# Mutations in a minibinder against a HIT domain-containing protein

Target, a HIT domain-containing protein: MTNPAYDPDNIFAKILKGEIPSVKLYEDDDTLAFMDVMPQATGHLLVIPKAASRNMLDADPAVLSRLMPMVQKLAVAAKEAFDADGVSVAQFNEAAAGQTVNHLHFHIIPRHEGVPLKAHAGKMEDIEVLKANAEKIKAAL

Starting binder, 80 residues: MKKKKKYVKVFRQDGKTYLNIFASYDDLKMLFMLLLPKGLKLEVKESEKIDDYPLVIAEVDEEKVDKIVEIAKKNGFKEL

The target site combined a largely nonpolar region (I11, F12, I15, I20, P21, F34, V37, M38) with the loop residues T100, V101 and H120 to D126, followed by helical I127 and L130. All structures and outcomes were computed, with nothing measured in a laboratory. Each variant was built on and compared with the baseline, the best design up to that point. Residues belong to the binder unless marked as the target's.

## D26->E/P54->Y

D26 lay in the first helix and P54 in the fourth strand. The starting design had no reliable pose, so their contacts were unknown. The variant's predicted grip on the target tightened greatly, and it became the baseline.

E26 hydrogen-bonded to the backbone of target I11 and lay against target I11 and V101. Y54 hydrogen-bonded to target H120 and rested on target H120 and A121. The longer side chains may have anchored both ends of the site, though their contributions were not separated.

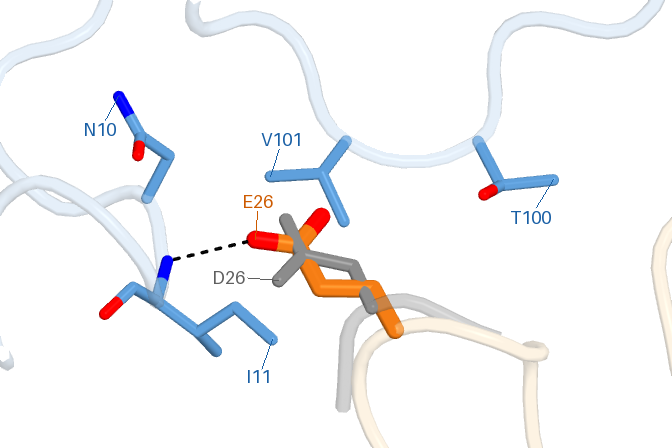
D26->E near target N10, I11, T100 and V101, with the old side chain gray, the new one orange and target residues blue. The close-ups each come from a single predicted structure, whose polar contacts are dashed; some don't hold up in repeat predictions, and the text doesn't count them.

## K29->Y/Y54->E

Helical K29 touched target I11 and M38 and formed a salt bridge with target D36, while Y54 held target H120 and A121. Under these mutations, the modelled interface became much weaker.

Y29 met target I11, F12, V37 and M38, but the salt bridge was gone, and E54 kept only target A121. Removing the ring from beside target H120 may have outweighed the new nonpolar contacts.

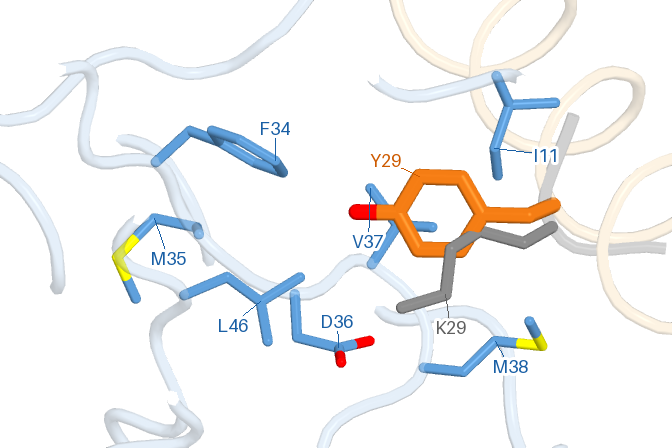
K29->Y among target I11, D36, V37 and M38.

## M30->A/L34->R

On the helix, M30 covered target I11 and I20, and L34 grazed target E19, I20 and P21. The pair was predicted to leave the binder binding far less tightly.

A30 retained only target I11. R34 touched target I20 and hydrogen-bonded to the backbone of target E19, but sat near the positive target K14. Lost nonpolar contact and charge repulsion were both plausible causes.

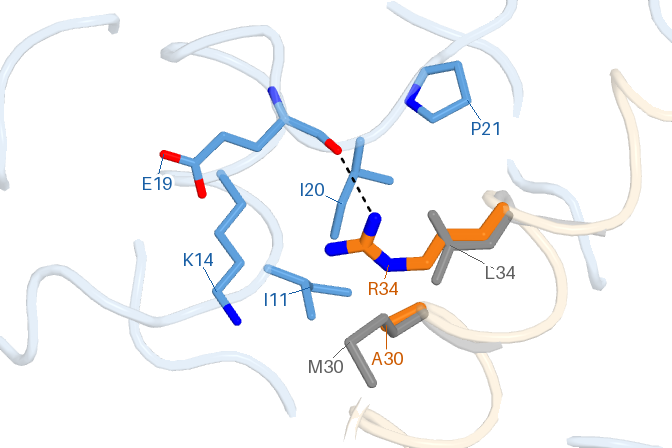
M30->A/L34->R beside target I11, K14, E19 and I20.

## L36->V/L42->A

Helical L36 contacted target V37, M124 and I127, and L42, in a loop, leaned on target M124. The computed grip tightened, and both mutations were carried forward.

V36 kept the same partners, whereas A42 scarcely reached target M124. L35 now met that methionine, and K41 met target D126. Trimming the leucines may have let neighboring residues settle closer.

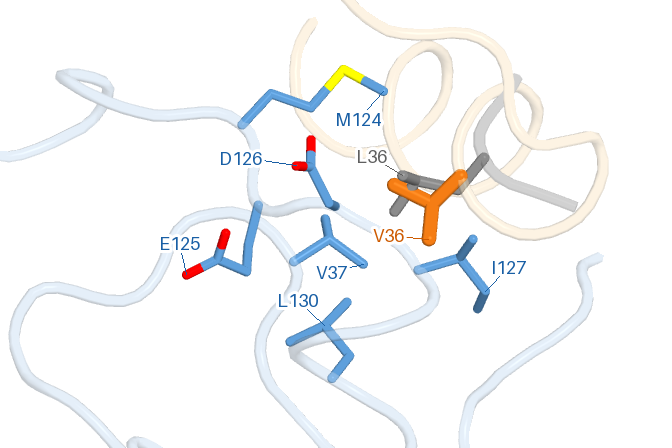
L36->V facing target V37, M124, I127 and L130.

## V44->I/S47->N

In the third strand, V44 lay on target G122 and K123, and S47 hydrogen-bonded to the backbone of target A121. The predicted interface became neither stronger nor weaker, so the baseline stood.

I44 had the same partners as valine. N47 lost the hydrogen bond and only skimmed the loop, suggesting that this bond was dispensable.

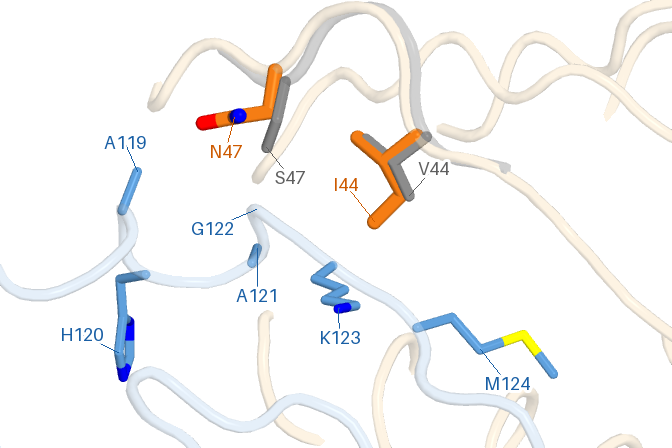
V44->I/S47->N along target H120, A121, G122 and K123.

## K29->Y/M33->A

K29 still paired with target D36, and M33, one helical turn along, spread over target I15, I20, S22, F34 and V37. This variant was expected to bind more tightly and became the baseline.

Y29 packed against target F12, V37 and M38 and hydrogen-bonded to the backbone of target V37. A33 made little contact, but L34 gained target I20, and V36 exchanged target M124 for L130. Alanine may have made room for the ring. The earlier Y29 variant had both kept M33 and lacked Y54, so either difference could explain the contrast.

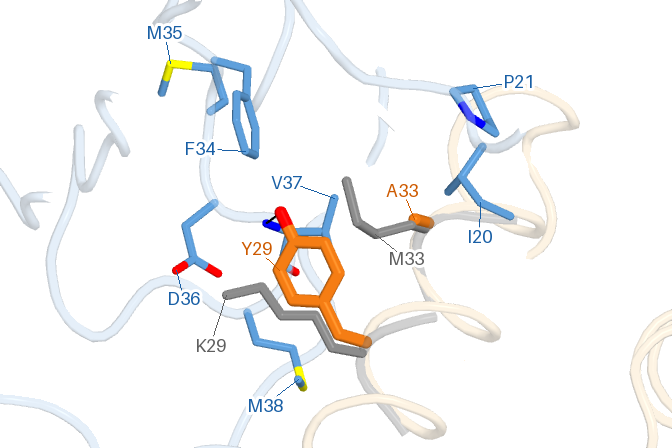
K29->Y/M33->A near target I20, P21, F34, V37 and M38.

## Y29->I/V56->W

Y29 sat against target F12, V37 and M38, while V56, in the fourth strand, grazed target A121. The modelled grip loosened sharply.

I29 reached only target I11. W56 hydrogen-bonded to the backbone of target A121 and touched target K123 and M124. Those additions apparently could not replace the aromatic contacts at 29, or the tryptophan itself disturbed the fit.

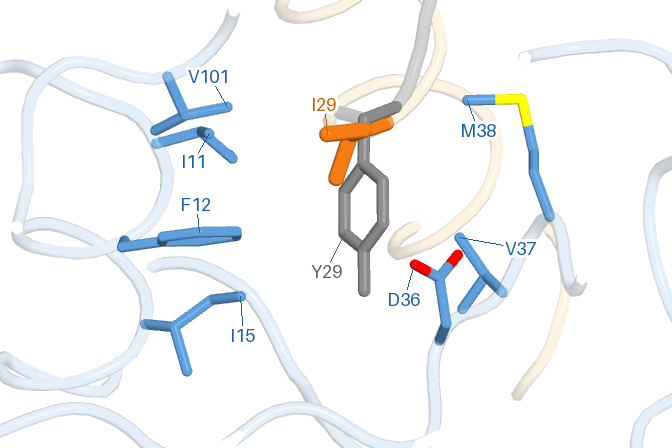
Y29->I near target I11, F12, V37 and M38.

## P37->A/V44->I

Helical P37 rested on target P21, and V44 on target G122 and K123. The computed interface was about as strong as before, and the baseline was retained.

Both replacements kept these partners, and K41 formed a salt bridge with target D126. Similar nonpolar side chains seemed interchangeable here.

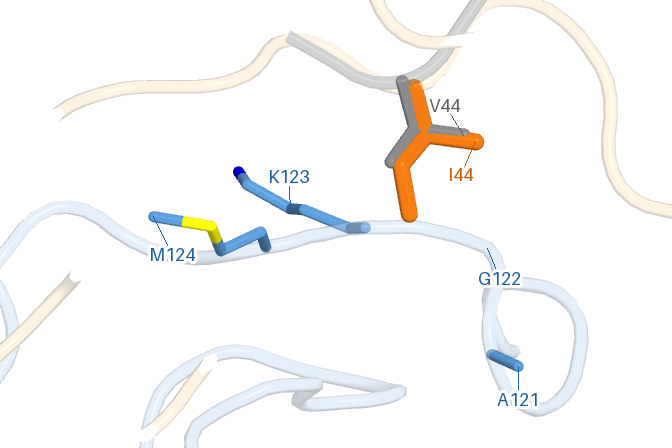
V44->I beside target G122, K123 and M124.

## Y25->E/Y54->P

Helical Y25 contacted target M38, T100, H120 and A121, sharing the last two with Y54. The mutations were predicted to leave the binder binding less tightly.

E25 kept only target T100 and H120, and P54 only target A121. Removing both rings probably left this patch poorly covered.

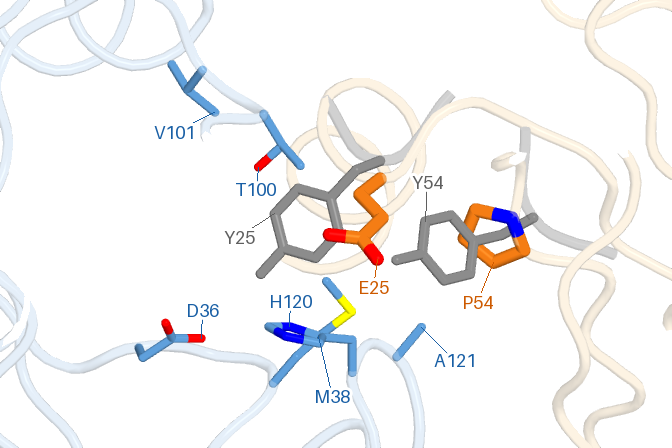
Y25->E/Y54->P around target M38, T100, H120 and A121.

## L35->K/P37->E

Helical L35 touched target M124, and P37 touched target P21. The predicted grip loosened greatly.

K35 and E37 kept those partners, but Y29 lost its hydrogen bond to target V37, and V36 lost contact with the same residue. Charges beside nonpolar partners may have displaced the helix.

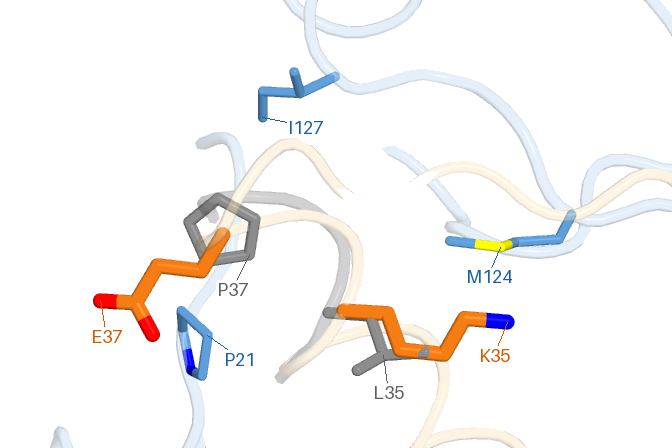
L35->K/P37->E near target P21, M124 and I127.

## L34->V/A42->F

L34 lay against target I20, and A42 had minimal contact with target M124. Under this pair, the modelled interface became weaker.

V34 lost target I20 and only brushed target P21. F42 reached target M124, while K41 left target D126 and V36 left target L130. Renewed bulk at 42 may have undone the earlier settling, although the shorter valine could also have contributed.

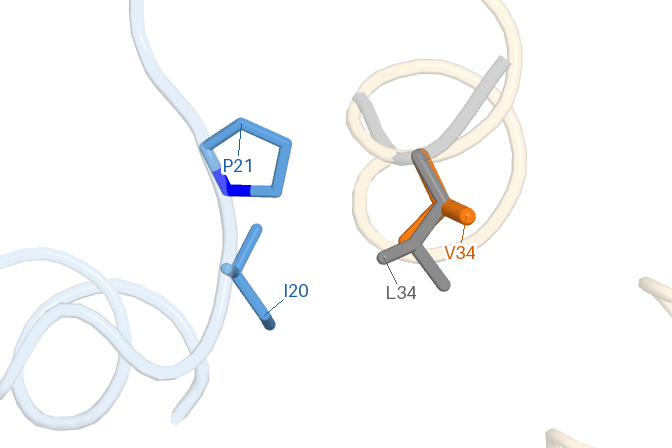
L34->V beside target I20 and P21.

## A33->V/Y54->Q

A33 lightly touched target I20, P21 and V37, and Y54 hydrogen-bonded to target H120. The variant was expected to bind far less tightly.

V33 pressed on target I20 and V37, while Q54 retained only target A121. Y25 took up a hydrogen bond to target H120, evidently without compensating. Crowding at 33 and loss of the ring at 54 were both possible causes.

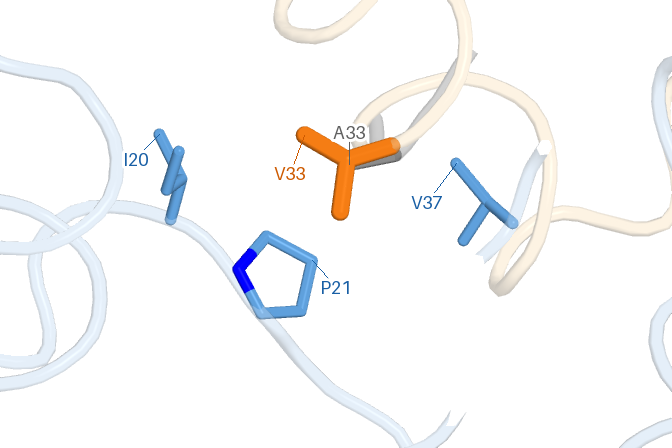
A33->V facing target I20, P21 and V37.

## E26->S/A33->K

E26 contacted target N10 and hydrogen-bonded to the backbone of target I11, while A33 sat lightly by target I20, P21 and V37. The computed grip loosened markedly.

S26 lost the hydrogen bond and nearly all contact. K33 met target I15, I20 and V37 and hydrogen-bonded to the backbone of target P21. Serine was probably too short, and lysine may have wedged a charge into a nonpolar space.

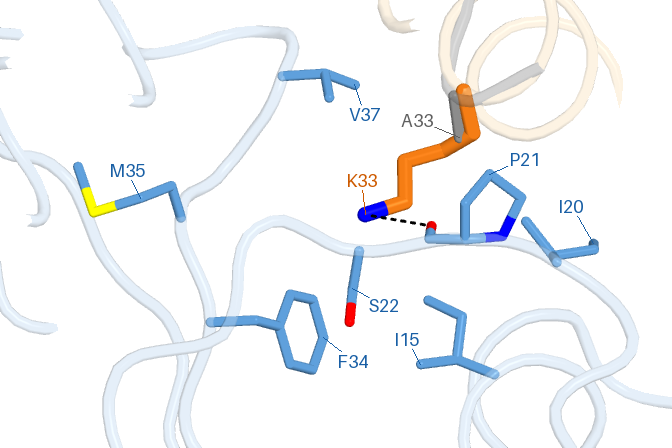
A33->K among target I15, I20, P21 and V37.

## Y25->L/Y54->H

Y25 and Y54 together covered target H120 and A121, with Y25 extending to target M38 and T100. The predicted interface was essentially unchanged in strength, and the baseline stayed.

L25 preserved all of tyrosine's partners, while H54 touched only target A121. Thus the hydrogen bond to target H120 appeared nonessential. Histidine may have fared better than other replacements at 54 because it retained an aromatic ring.

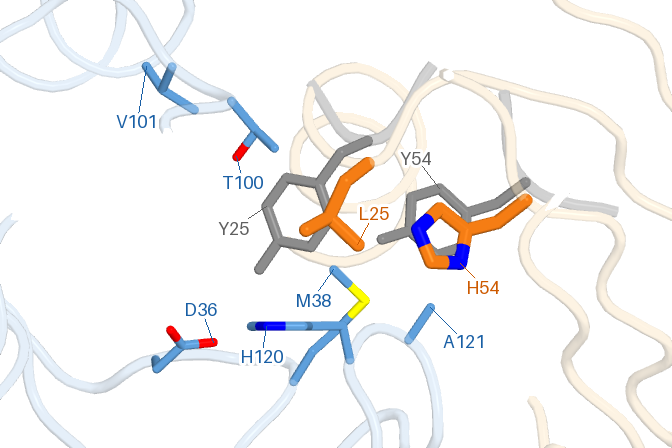
Y25->L/Y54->H around target M38, T100, H120 and A121.

## F32->V/L35->W

Helical F32 spanned target M38 and M124, and L35 also touched the latter. The variant was predicted to bind about as tightly and was not adopted.

V32 kept both methionines and added target V37. W35 hardly reached target M124, but L28 and V44 now did, suggesting that neighbors could share its coverage.

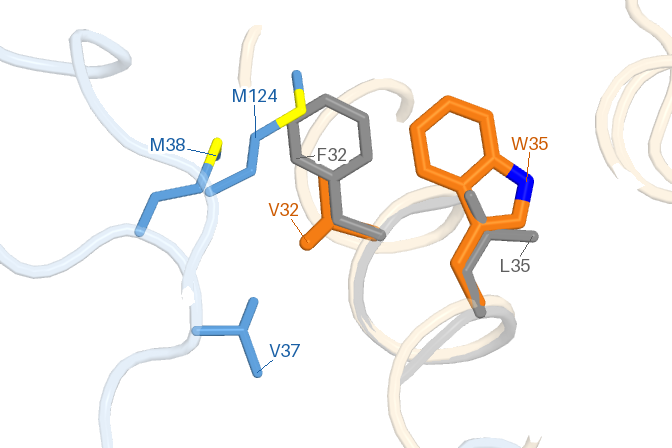
F32->V/L35->W near target V37, M38 and M124.

## E26->Q/Y29->W

E26 and Y29 hydrogen-bonded to the backbones of target I11 and V37, respectively. The modelled grip neither tightened nor loosened, and the baseline remained.

Q26 kept its bond, implying that reach mattered more than charge. W29 added target I11, I15 and F34 and hydrogen-bonded to target D36 instead. M30 lost target I11 and L34 lost target I20, perhaps offsetting those gains.

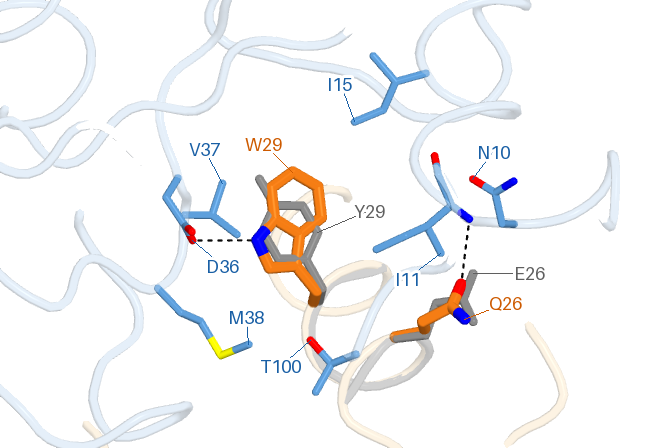
E26->Q/Y29->W near target N10, I11, I15, D36 and V37.

## L28->Y/M30->F

Helical L28 touched target M38, and M30 touched target I11 and I20. With these mutations, the computed interface became much weaker.

Y28 added a hydrogen bond to the backbone of target A121, and F30 added target K14. However, Y29 and S47 lost their hydrogen bonds, and V36 lost target L130. The rigid rings may have pushed the helix out of position.

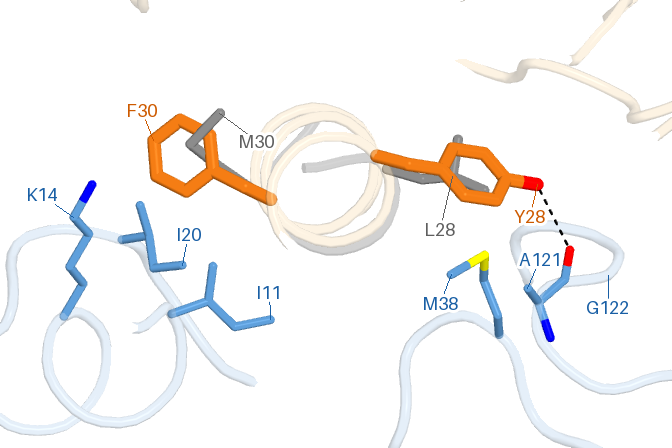
L28->Y/M30->F near target I11, K14, I20, M38 and A121.

## Y25->F/A42->G

Y25 contacted target M38, T100, H120 and A121, and A42 grazed target M124. The pair was expected to leave the binder binding far less tightly.

Both replacements kept their partners, so direct contacts did not explain the drop, although V36 lost target V37 and L130. Since leucine had been tolerated at 25, a loop made flexible by glycine was a more plausible cause than the missing hydroxyl.

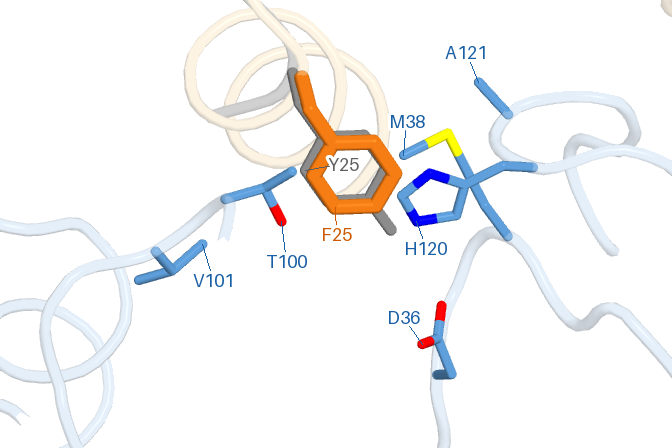
Y25->F among target M38, T100, H120 and A121.

## The best design

The best design carried D26->E/K29->Y/M33->A/L36->V/L42->A/P54->Y. Its modelled interface was confident and far stronger than that of the starting design.

Final binder: MKKKKKYVKVFRQDGKTYLNIFASYEDLYMLFALLVPKGLKAEVKESEKIDDYYLVIAEVDEEKVDKIVEIAKKNGFKEL

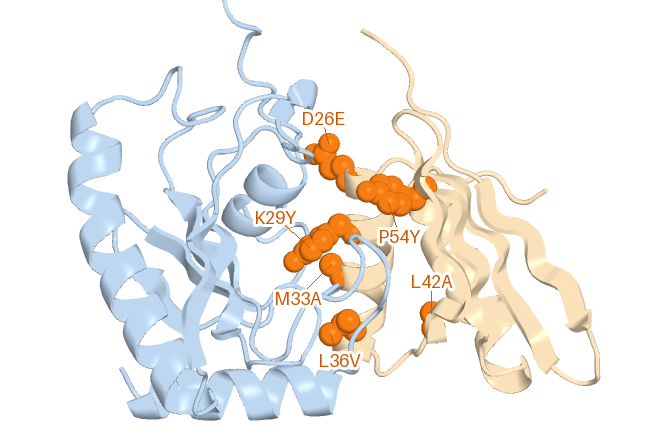
The final complex, with the target pale blue, the binder pale orange and side chains that differ from the start as orange spheres.

## What the target favored

The predictions favored a mostly nonpolar helix across target I11, F12, I20, V37 and M38, supported by strands along target H120 to K123. Position 29 suited a large aromatic side chain, tyrosine or tryptophan, with a small alanine at 33. Position 26 suited glutamate or glutamine, long enough to reach the backbone of target I11. Near target H120 and A121, the preference was for tyrosine or leucine at 25 and tyrosine or histidine at 54. Valine at 36 and alanine at 42 suited the region around target M124, and M30 and L34 covered target I20.

Variants were predicted to suffer when they placed charges at 25, 33, 34, 35 or 37, removed the ring at 29 or 54, shortened 26 or 30, put rings at 28 and 30, or replaced A33 or A42. Because mutations came in pairs, these individual preferences remain inferences. Additional contacts alone were a poor guide, as they often came at the expense of neighboring ones.